Student: How can a small helical protein cover a surface where oily side chains lie among charged and polar ones, without burying a charge that has no partner?

Tutor: That is the problem on this DUF6415 family natural product biosynthesis protein from Streptomyces. The site is mostly helical, with a charged loop beside it. Every structure here is computed, as is every verdict on whether binding grows, fades or holds.

Student: The target sequence is: MVPVFPGTAVTGRSLSLVRILEELIDKDDPKPTHVELRAWTAQLTIYLTGVIRVVREDALKLVLDDPVRDAALATTDEAGHRLRVGPGNGYVSAIAYAMSLASAVKSLQEHEKRLCEESSAQAPAHEAALDGRAHAGPC

The starting minibinder is: SEEELRRLARRIIRRARESGNPEIRALARFLERELEIAFALLDSAERSSSGTRRFIYERIARFLSPAQEALDSDDAPAFYRLLLQ

In silico complex, binder last:
């Protein structure tokens, strides 16, 4: 049997992590157990923790008072707060928490893109292309 | 490469589904779901956000290696622990 992966070309945009989780929760038969949902949450926690670290490191390389820097840092702070709150005690609360973590990862990935664009705008173009090697800066 | 990572993931899912060990077979669908989530995380990372994309790639690779080892040794408790703890 071929696993069903959501098509990227059919919908006009790539499916988001949030939508994939919604489909797994709504359309799996049998639906995920509370134990399985906690396992998904644990994995999302690991990913979110790492993504927070990467985004913070990249934001801190930008100049003070850059609004792109400040927005990214604020978003990492909010995401860290979500990790500390934890899931609720019930099945529905666990679903909401998993979706909240997935949303935080997506938001931070969008901020990482903006940080990379901002870093490129602040660096001289010839320096960024000097020898084709990746810089130590964001991205 | 990401293509090689996806091929490894698909192979590991197939091995779990086709395992002679019923405890491993019972976990194969859950394994497939966890990997669908992980690759959705990878795919949602923008091309220009390479730091987060590389982190996610490396995390998936570190998950697949012990999954393969558990399947190689027919170690259902290790496989369960990897997936559900």
């Amino acid at each position: 049997m071929v696993p069903v992966f959501p098509g990227t070309a059919v919908t006009g945009r790539s499916l988001s992590l949030v939508r994939i989780l919604e489909e797994l929760i709504d359309k799996d038969d049998p639906k995920p157990t509370h134990v399985e949902l906690r396992a998904w949450t644990a994995q999302l926690t690991i990913y979110l923790t790492g993504v927070i670290r990467v985004v913070r490191e990249d934001a801190l390389k930008l100049v003070l008072d850059d609004p792109v820097r400040d927005a990214a840092l604020a978003t990492t702070d909010e995401a860290g707060h979500r990790l500390r709150v934890g899931p609720g005690n019930g099945y529905v609360s666990a679903i909401a928490y998993a979706m909240s973590l997935a949303s935080a990862v997506k938001s931070l990935q969008e901020h990482e893109k903006r940080l990379c664009e901002e870093s490129s705008a602040q660096a001289p173009a010839h320096e960024a292309a000097l020898d084709g090697r990746a810089h130590a800066g964001p991205c | 490469s990401e293509e090689e990572l996806r091929r490894l993931a698909r192979r590991i899912i197939r091995r779990a589904r086709e395992s002679g060990n019923p405890e491993i077979r019972a976990l194969a669908r859950f394994l497939e779901r966890e990997l669908e989530i992980a690759f959705a995380l990878l795919d949602s990372a923008e091309r220009s956000s390479s730091g987060t994309r590389r982190f996610i790639y490396e995390r998936i690779a570190r998950f697949l290696s012990p999954a393969q080892e558990a399947l190689d040794s027919d170690d259902a408790p290790a496989f369960y622990r990897l997936l559900l703890q």

Each trial replaces binder residues in the template, the best design so far. What happens with G51L, where the glycine in helix 3 grazes target V54 and E112?

Tutor: Predicted binding is far weaker, and no reliable pose emerges. Leucine may need room that is unavailable so close to the target's helices.

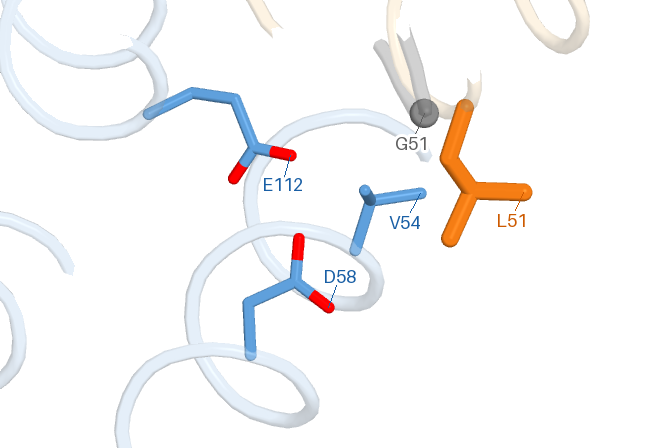
G51L near target V54, D58 and E112, with the old side chain gray, the new one orange and target residues blue. Each close-up shows one of several predicted models, with close polar atoms joined by dashes; the description keeps to bonds found in a majority of the models.

Student: Take E36D, A45I, I60M and F63I. The old residues make only light contact: binder E36 with target V4, F5 and L24, and the others with target Q109, Y47 and Q43, respectively.

Tutor: Together they give much weaker predicted binding, with no dependable pose. Light contact evidently does not guarantee freedom to change, though no single replacement can be blamed.

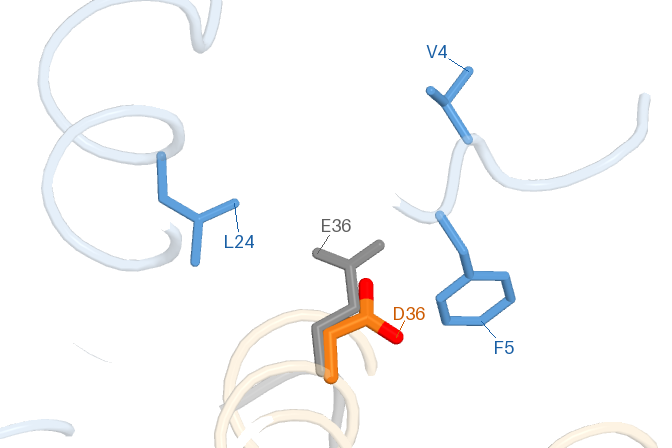
E36D beside target V4, F5 and L24.

Student: What about R29Q, F30L, I37V and A40S in helix 2? R29 forms a salt bridge with target D28. F30 rests on target E36, A39 and W40, I37 on target L21, L24 and W40, and A40 on target L17 and I20.

Tutor: Binding is predicted to be far weaker. The binder lands elsewhere, with L30 against target N89, V37 against target G88 and S93, S40 skimming target V85, and Q29 lacking a steady partner. Losing both a charge and nonpolar bulk probably undermines the original fit.

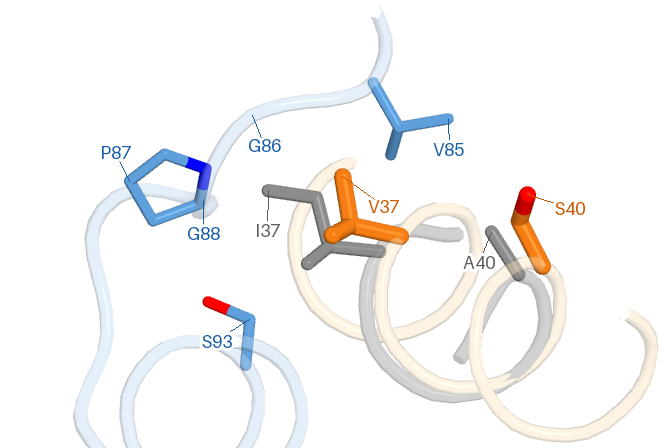
I37V and A40S with target V85, G86, P87, G88 and S93.

Student: How do R29K, T52S, R59K and I60V fare? Besides R29's salt bridge, T52 lies against target V51, V54 and E112, R59 against target I46 and Y47, and I60 just reaches that tyrosine.

Tutor: The predicted binding is much weaker, and the binder cannot be placed reliably. Charge is preserved, but lysine lacks arginine's flat, hydrogen-bonding end, while serine and valine each give up a carbon. Small losses may add up.

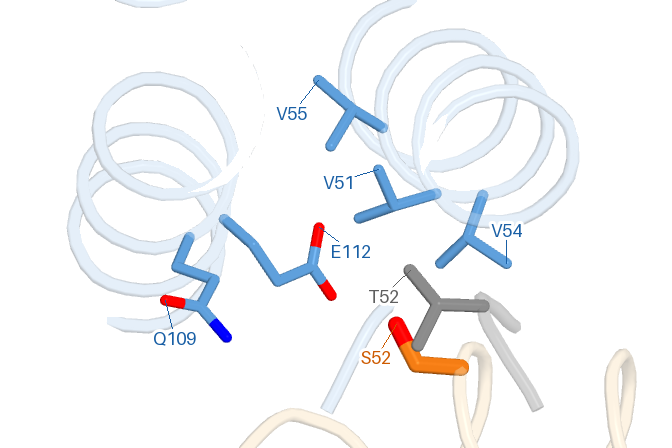
T52S among target V51, V54, V55, Q109 and E112.

Student: And R29A, I37L, E46S and S49Q? R29 pairs with target D28, I37 sits on the leucines and tryptophan, E46 meets target K113, and S49, in a loop, meets target E112.

Tutor: This set leaves predicted binding far weaker, without a trustworthy pose. Alanine cannot make the salt bridge, and leucine branches differently from isoleucine. Either could matter, as could the other replacements.

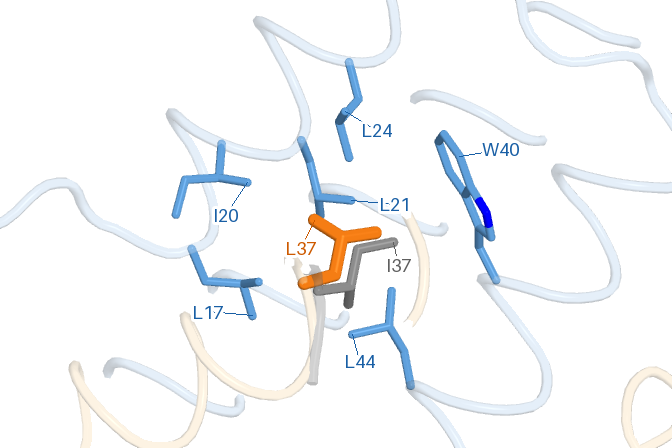
I37L amid target L17, I20, L21, L24, W40 and L44.

Student: Binder F55, in helix 3, lies over target Y47 and G50. What does F55H do?

Tutor: It makes predicted binding much weaker, and no clear pose results. Glycine leaves an open patch on a helix that a broad nonpolar ring can cover. Histidine is probably too small and polar for that job.

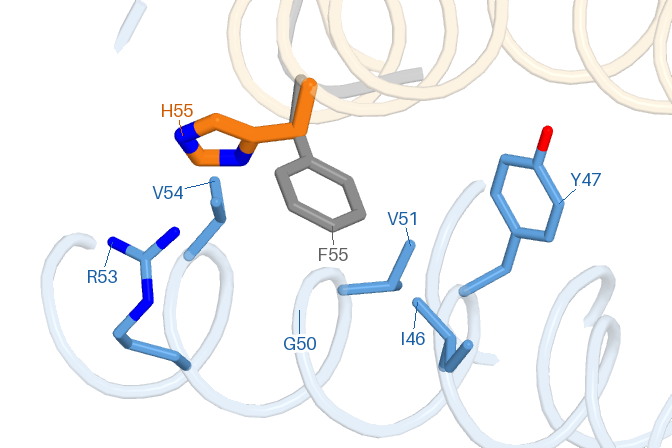
F55H near target I46, Y47, G50, V51, R53 and V54.

Student: What about F55E, replacing that same ring over target Y47 and G50?

Tutor: Again the prediction is far weaker binding with an unresolved pose. Glutamate is costly to pull out of water, and nearby target R53 apparently offers no rescue. Both results suggest a need for nonpolar cover.

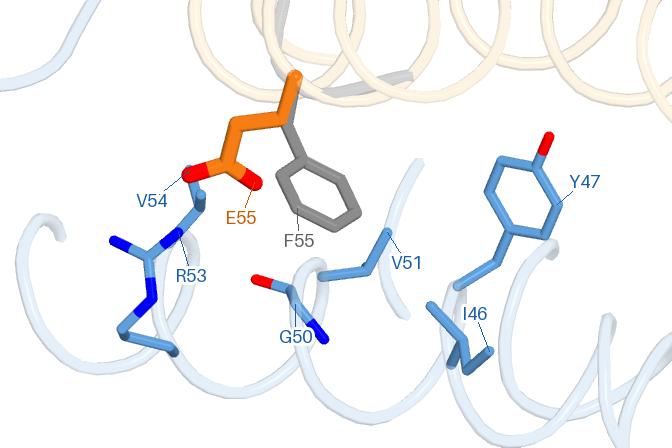
F55E near target I46, Y47, G50, V51, R53 and V54.

Student: In helix 1, R17 only brushes target M1. How does R17W compare?

Tutor: Predicted binding is essentially unchanged, so the template stays. The tryptophan finds no lasting partner, which probably explains the indifference. Elsewhere, binder R29 gains a salt bridge with target E36 and binder A45 meets target Q109, with no net benefit.

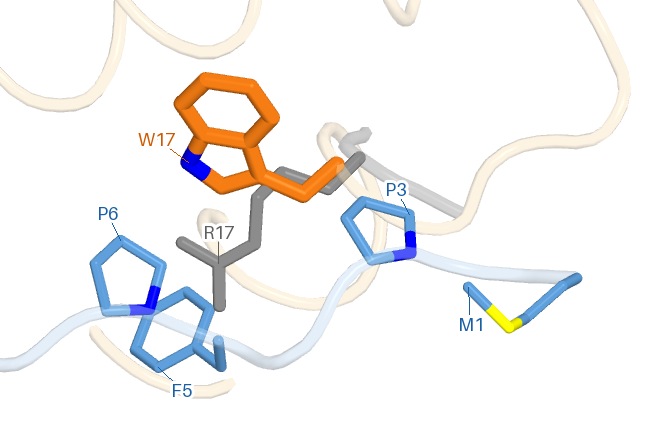
R17W near target M1, P3, F5 and P6.

Student: Binder E36 lightly touches target V4, F5 and L24. What comes of E36Q?

Tutor: Stronger binding is predicted, and this becomes the template. Q36 settles against target P6. Glutamine keeps glutamate's length without its charge, which plausibly suits these nonpolar neighbors. The earlier aspartate kept the charge, but came with other changes, so it is no clean comparison.

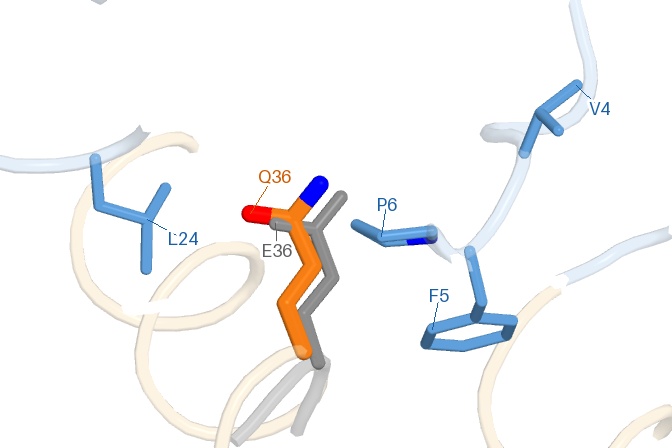
E36Q beside target V4, F5, P6 and L24.

Student: Consider I13K, E34S, A40Y and I60V. I13 leans on target F5, E34 has a backbone hydrogen bond with target Q43, A40 fits against target L17 and I20, and I60 grazes target Y47.

Tutor: Predicted binding comes out far weaker. The pose shifts: Y40 meets target I20 and hydrogen-bonds to target K106, S34 bonds to target Q43, and K13 loses contact. Despite other new hydrogen bonds, binder R29 and R33 both lose their salt bridges to target D28. The bulky tyrosine may displace the helix, though it is not tested alone.

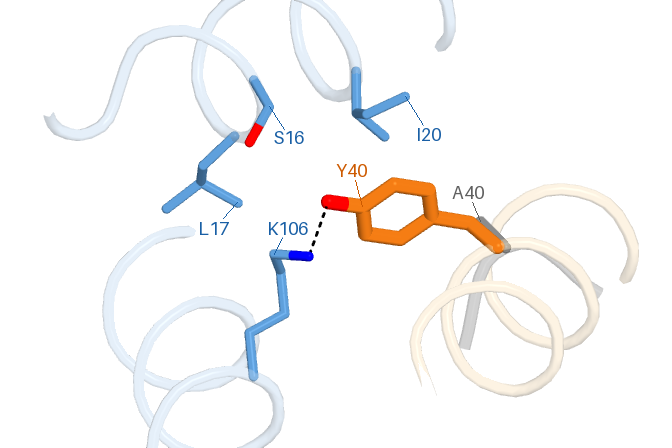
A40Y with target S16, L17, I20 and K106.

Student: Binder A38, in helix 2, is at the edge of contact with target Q43 and Y47. What is the verdict on A38R?

Tutor: Much weaker predicted binding, with no credible pose. In this template's arrangement, a long charged side chain may have trouble fitting there.

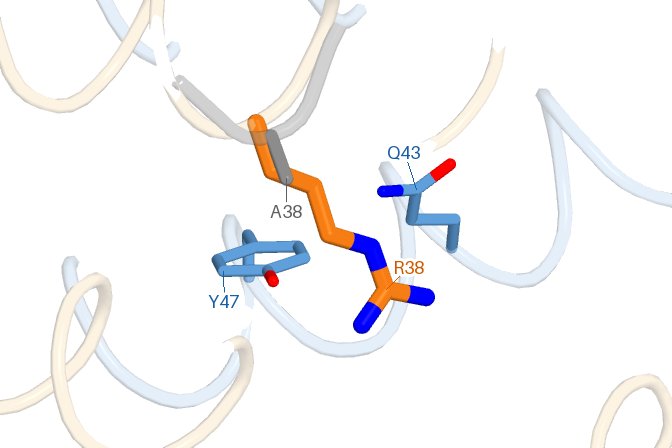
A38R next to target Q43 and Y47.

Student: What of R6Y, R10F, F30Y and E46P? R6 skims target F5 and R10 rests on it, while F30 lies on target E36 and A39, and E46 on target K113.

Tutor: The group is predicted to bind far more weakly, and its placement is uncertain. Proline lacks the backbone NH that a helix uses, so it may distort helix 2. The aromatic replacements could also contribute.

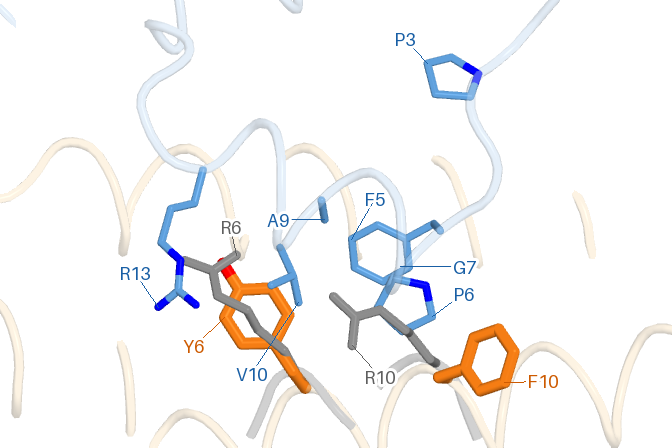
R6Y and R10F near target P3, F5, P6, V10 and R13.

Student: Binder E18, in helix 1, has no regular partner on the target. Does E18V make a difference?

Tutor: Predicted binding is weaker. Valine also stays out of contact, while binder R29 gains a hydrogen bond to target D29's backbone and binder A45 meets target Q109. Those contacts do not explain the decline; perhaps valine suits the helix less well.

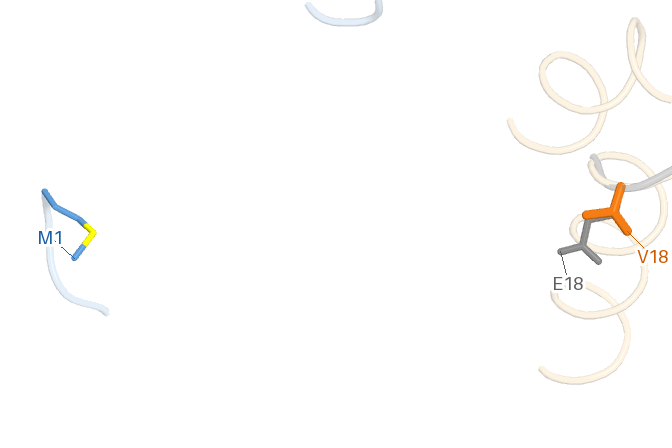
E18V with target M1.

Student: Now E18W, R33N, L35M and E46L. E18 is free, L35 brushes target F5, and E46 meets target K113. R33 lies on target L24 and W40, forms salt bridges with target D28 and E36, and hydrogen-bonds to target P30's backbone.

Tutor: These yield weaker predicted binding. The binder adopts another pose, where M35 grazes target V92 and the other new residues have no steady contacts. Asparagine has neither arginine's reach nor its charge, making R33N a plausible but unproven cause.

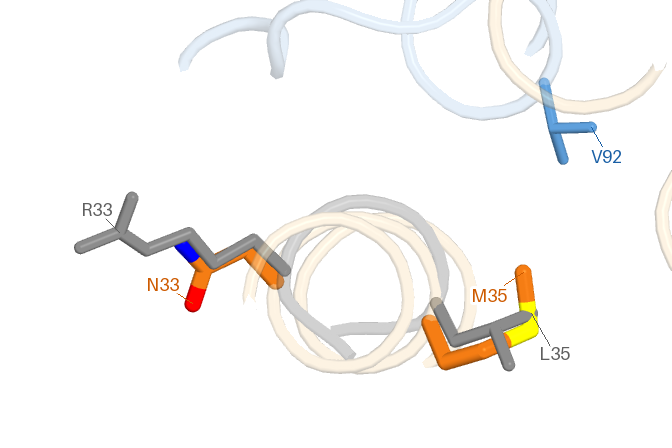
R33N and L35M with target V92.

Student: How about F30L, E46D, S49P and I60P? F30 covers target E36 and A39, E46 touches target K113, and I60 skims target Y47. S49 meets target E112 and hydrogen-bonds to target K113's backbone.

Tutor: Far weaker binding is the prediction. In a shifted pose, L30 only brushes its partners, D46 keeps target K113, and P49 grazes target C139. Binder R29 and R33 lose target D28, and R33 also loses target P30. Reduced bulk at position 30 and a proline within helix 3 may both disturb the fit.

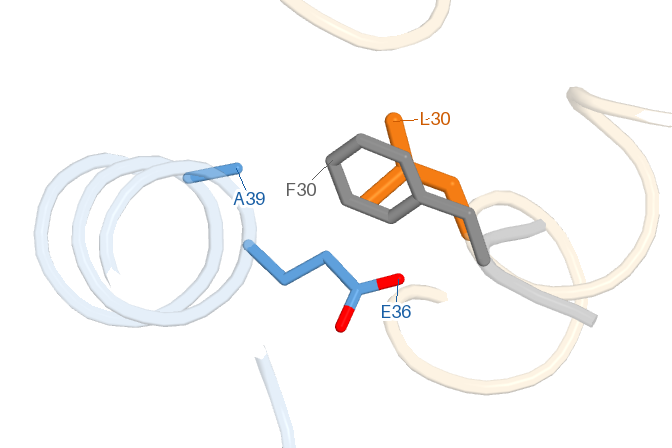
F30L beside target E36 and A39.

Student: Take A38R, S44L, R47S and T52L. A38 grazes target Q43 and Y47, S44 hydrogen-bonds to target Q109, R47 has no steady partner, and T52 rests on target V51, V54 and E112.

Tutor: Predicted binding is stronger, and all are carried into the template. The pose shifts, and R38 lies against target Q43. Binder L44 meets target L17 and makes a backbone hydrogen bond with target Q109, to which S47 also bonds. L52 spreads over target Y47, G50, V51 and V54. Binder Q36 now reaches target I20, while binder R10 and F39 leave target F5, and A40 leaves target L17.

The leucines plausibly improve nonpolar cover, but no replacement earns the credit alone. A38R was harmful by itself, so its companions or the shift probably accommodate it.

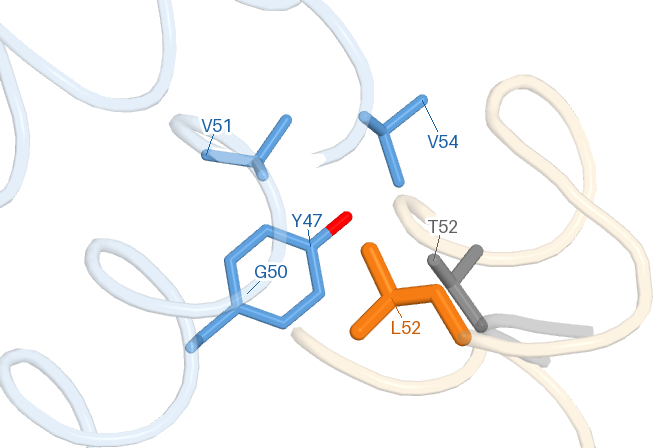
T52L with target Y47, G50, V51 and V54.

Student: What happens with Q36F, I37V, S48D and Q85N? Q36 rests on target I20, and I37 on target L21, L24 and W40. S48 lightly touches target Y47, V51, V54, Q109 and E112, and Q85 has a backbone hydrogen bond with target Q43.

Tutor: Predicted binding turns much weaker, with no convincing pose. Aspartate would put negative charge near valines and target E112, and valine would shrink the packing at position 37. Their separate effects are unknown.

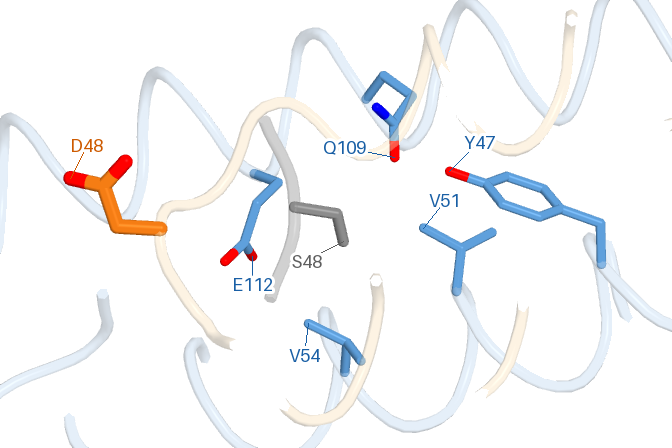
S48D among target Y47, V51, V54, Q109 and E112.

Student: Which design is best overall?

Tutor: The one carrying E36Q, A38R, S44L, R47S and T52L. Its predicted binding is far stronger than the start's, and its interface is modelled with confidence.

Its sequence is: SEEELRRLARRIIRRARESGNPEIRALARFLERELQIRFALLDLAESSSSGLRRFIYERIARFLSPAQEALDSDDAPAFYRLLLQ

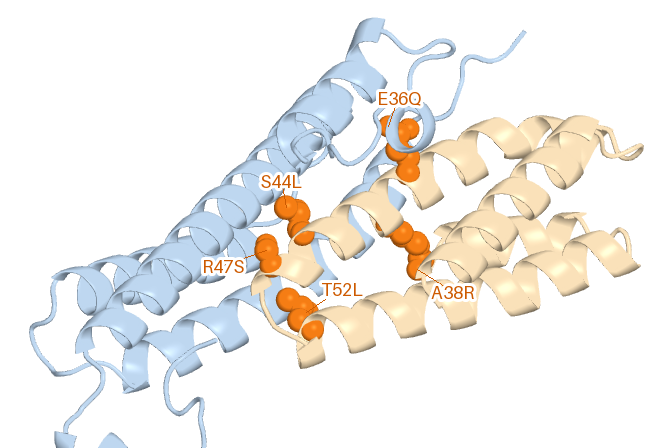
The final complex, with the target pale blue, the binder pale orange and side chains that differ from the start as orange spheres.

Student: So what does this target want?

Tutor: The predictions favor a nonpolar core with polar partners around it. Binder I37, L41 and L44 cover target L17, L21, L24 and W40, with F30 on target V35, E36 and A39. In helix 3, L52, F55 and I56 cover the stretch from target I46 to V54, especially Y47.

Around that core, the models favor arginines at binder positions 29 and 33 for target D28, hydrogen bonds from binder E34 and R59 to target Q43, and one from binder S47 to target Q109. Many of these preferences rest on contacts and grouped replacements.

Single replacements give firmer guidance: neutral glutamine over glutamate at binder position 36, glycine over leucine at 51, and phenylalanine over histidine or glutamate at 55. The predictions argue against valine at 18, against arginine at 38 without accompanying changes and, less certainly, against prolines in the binding helices or a smaller side chain at 37.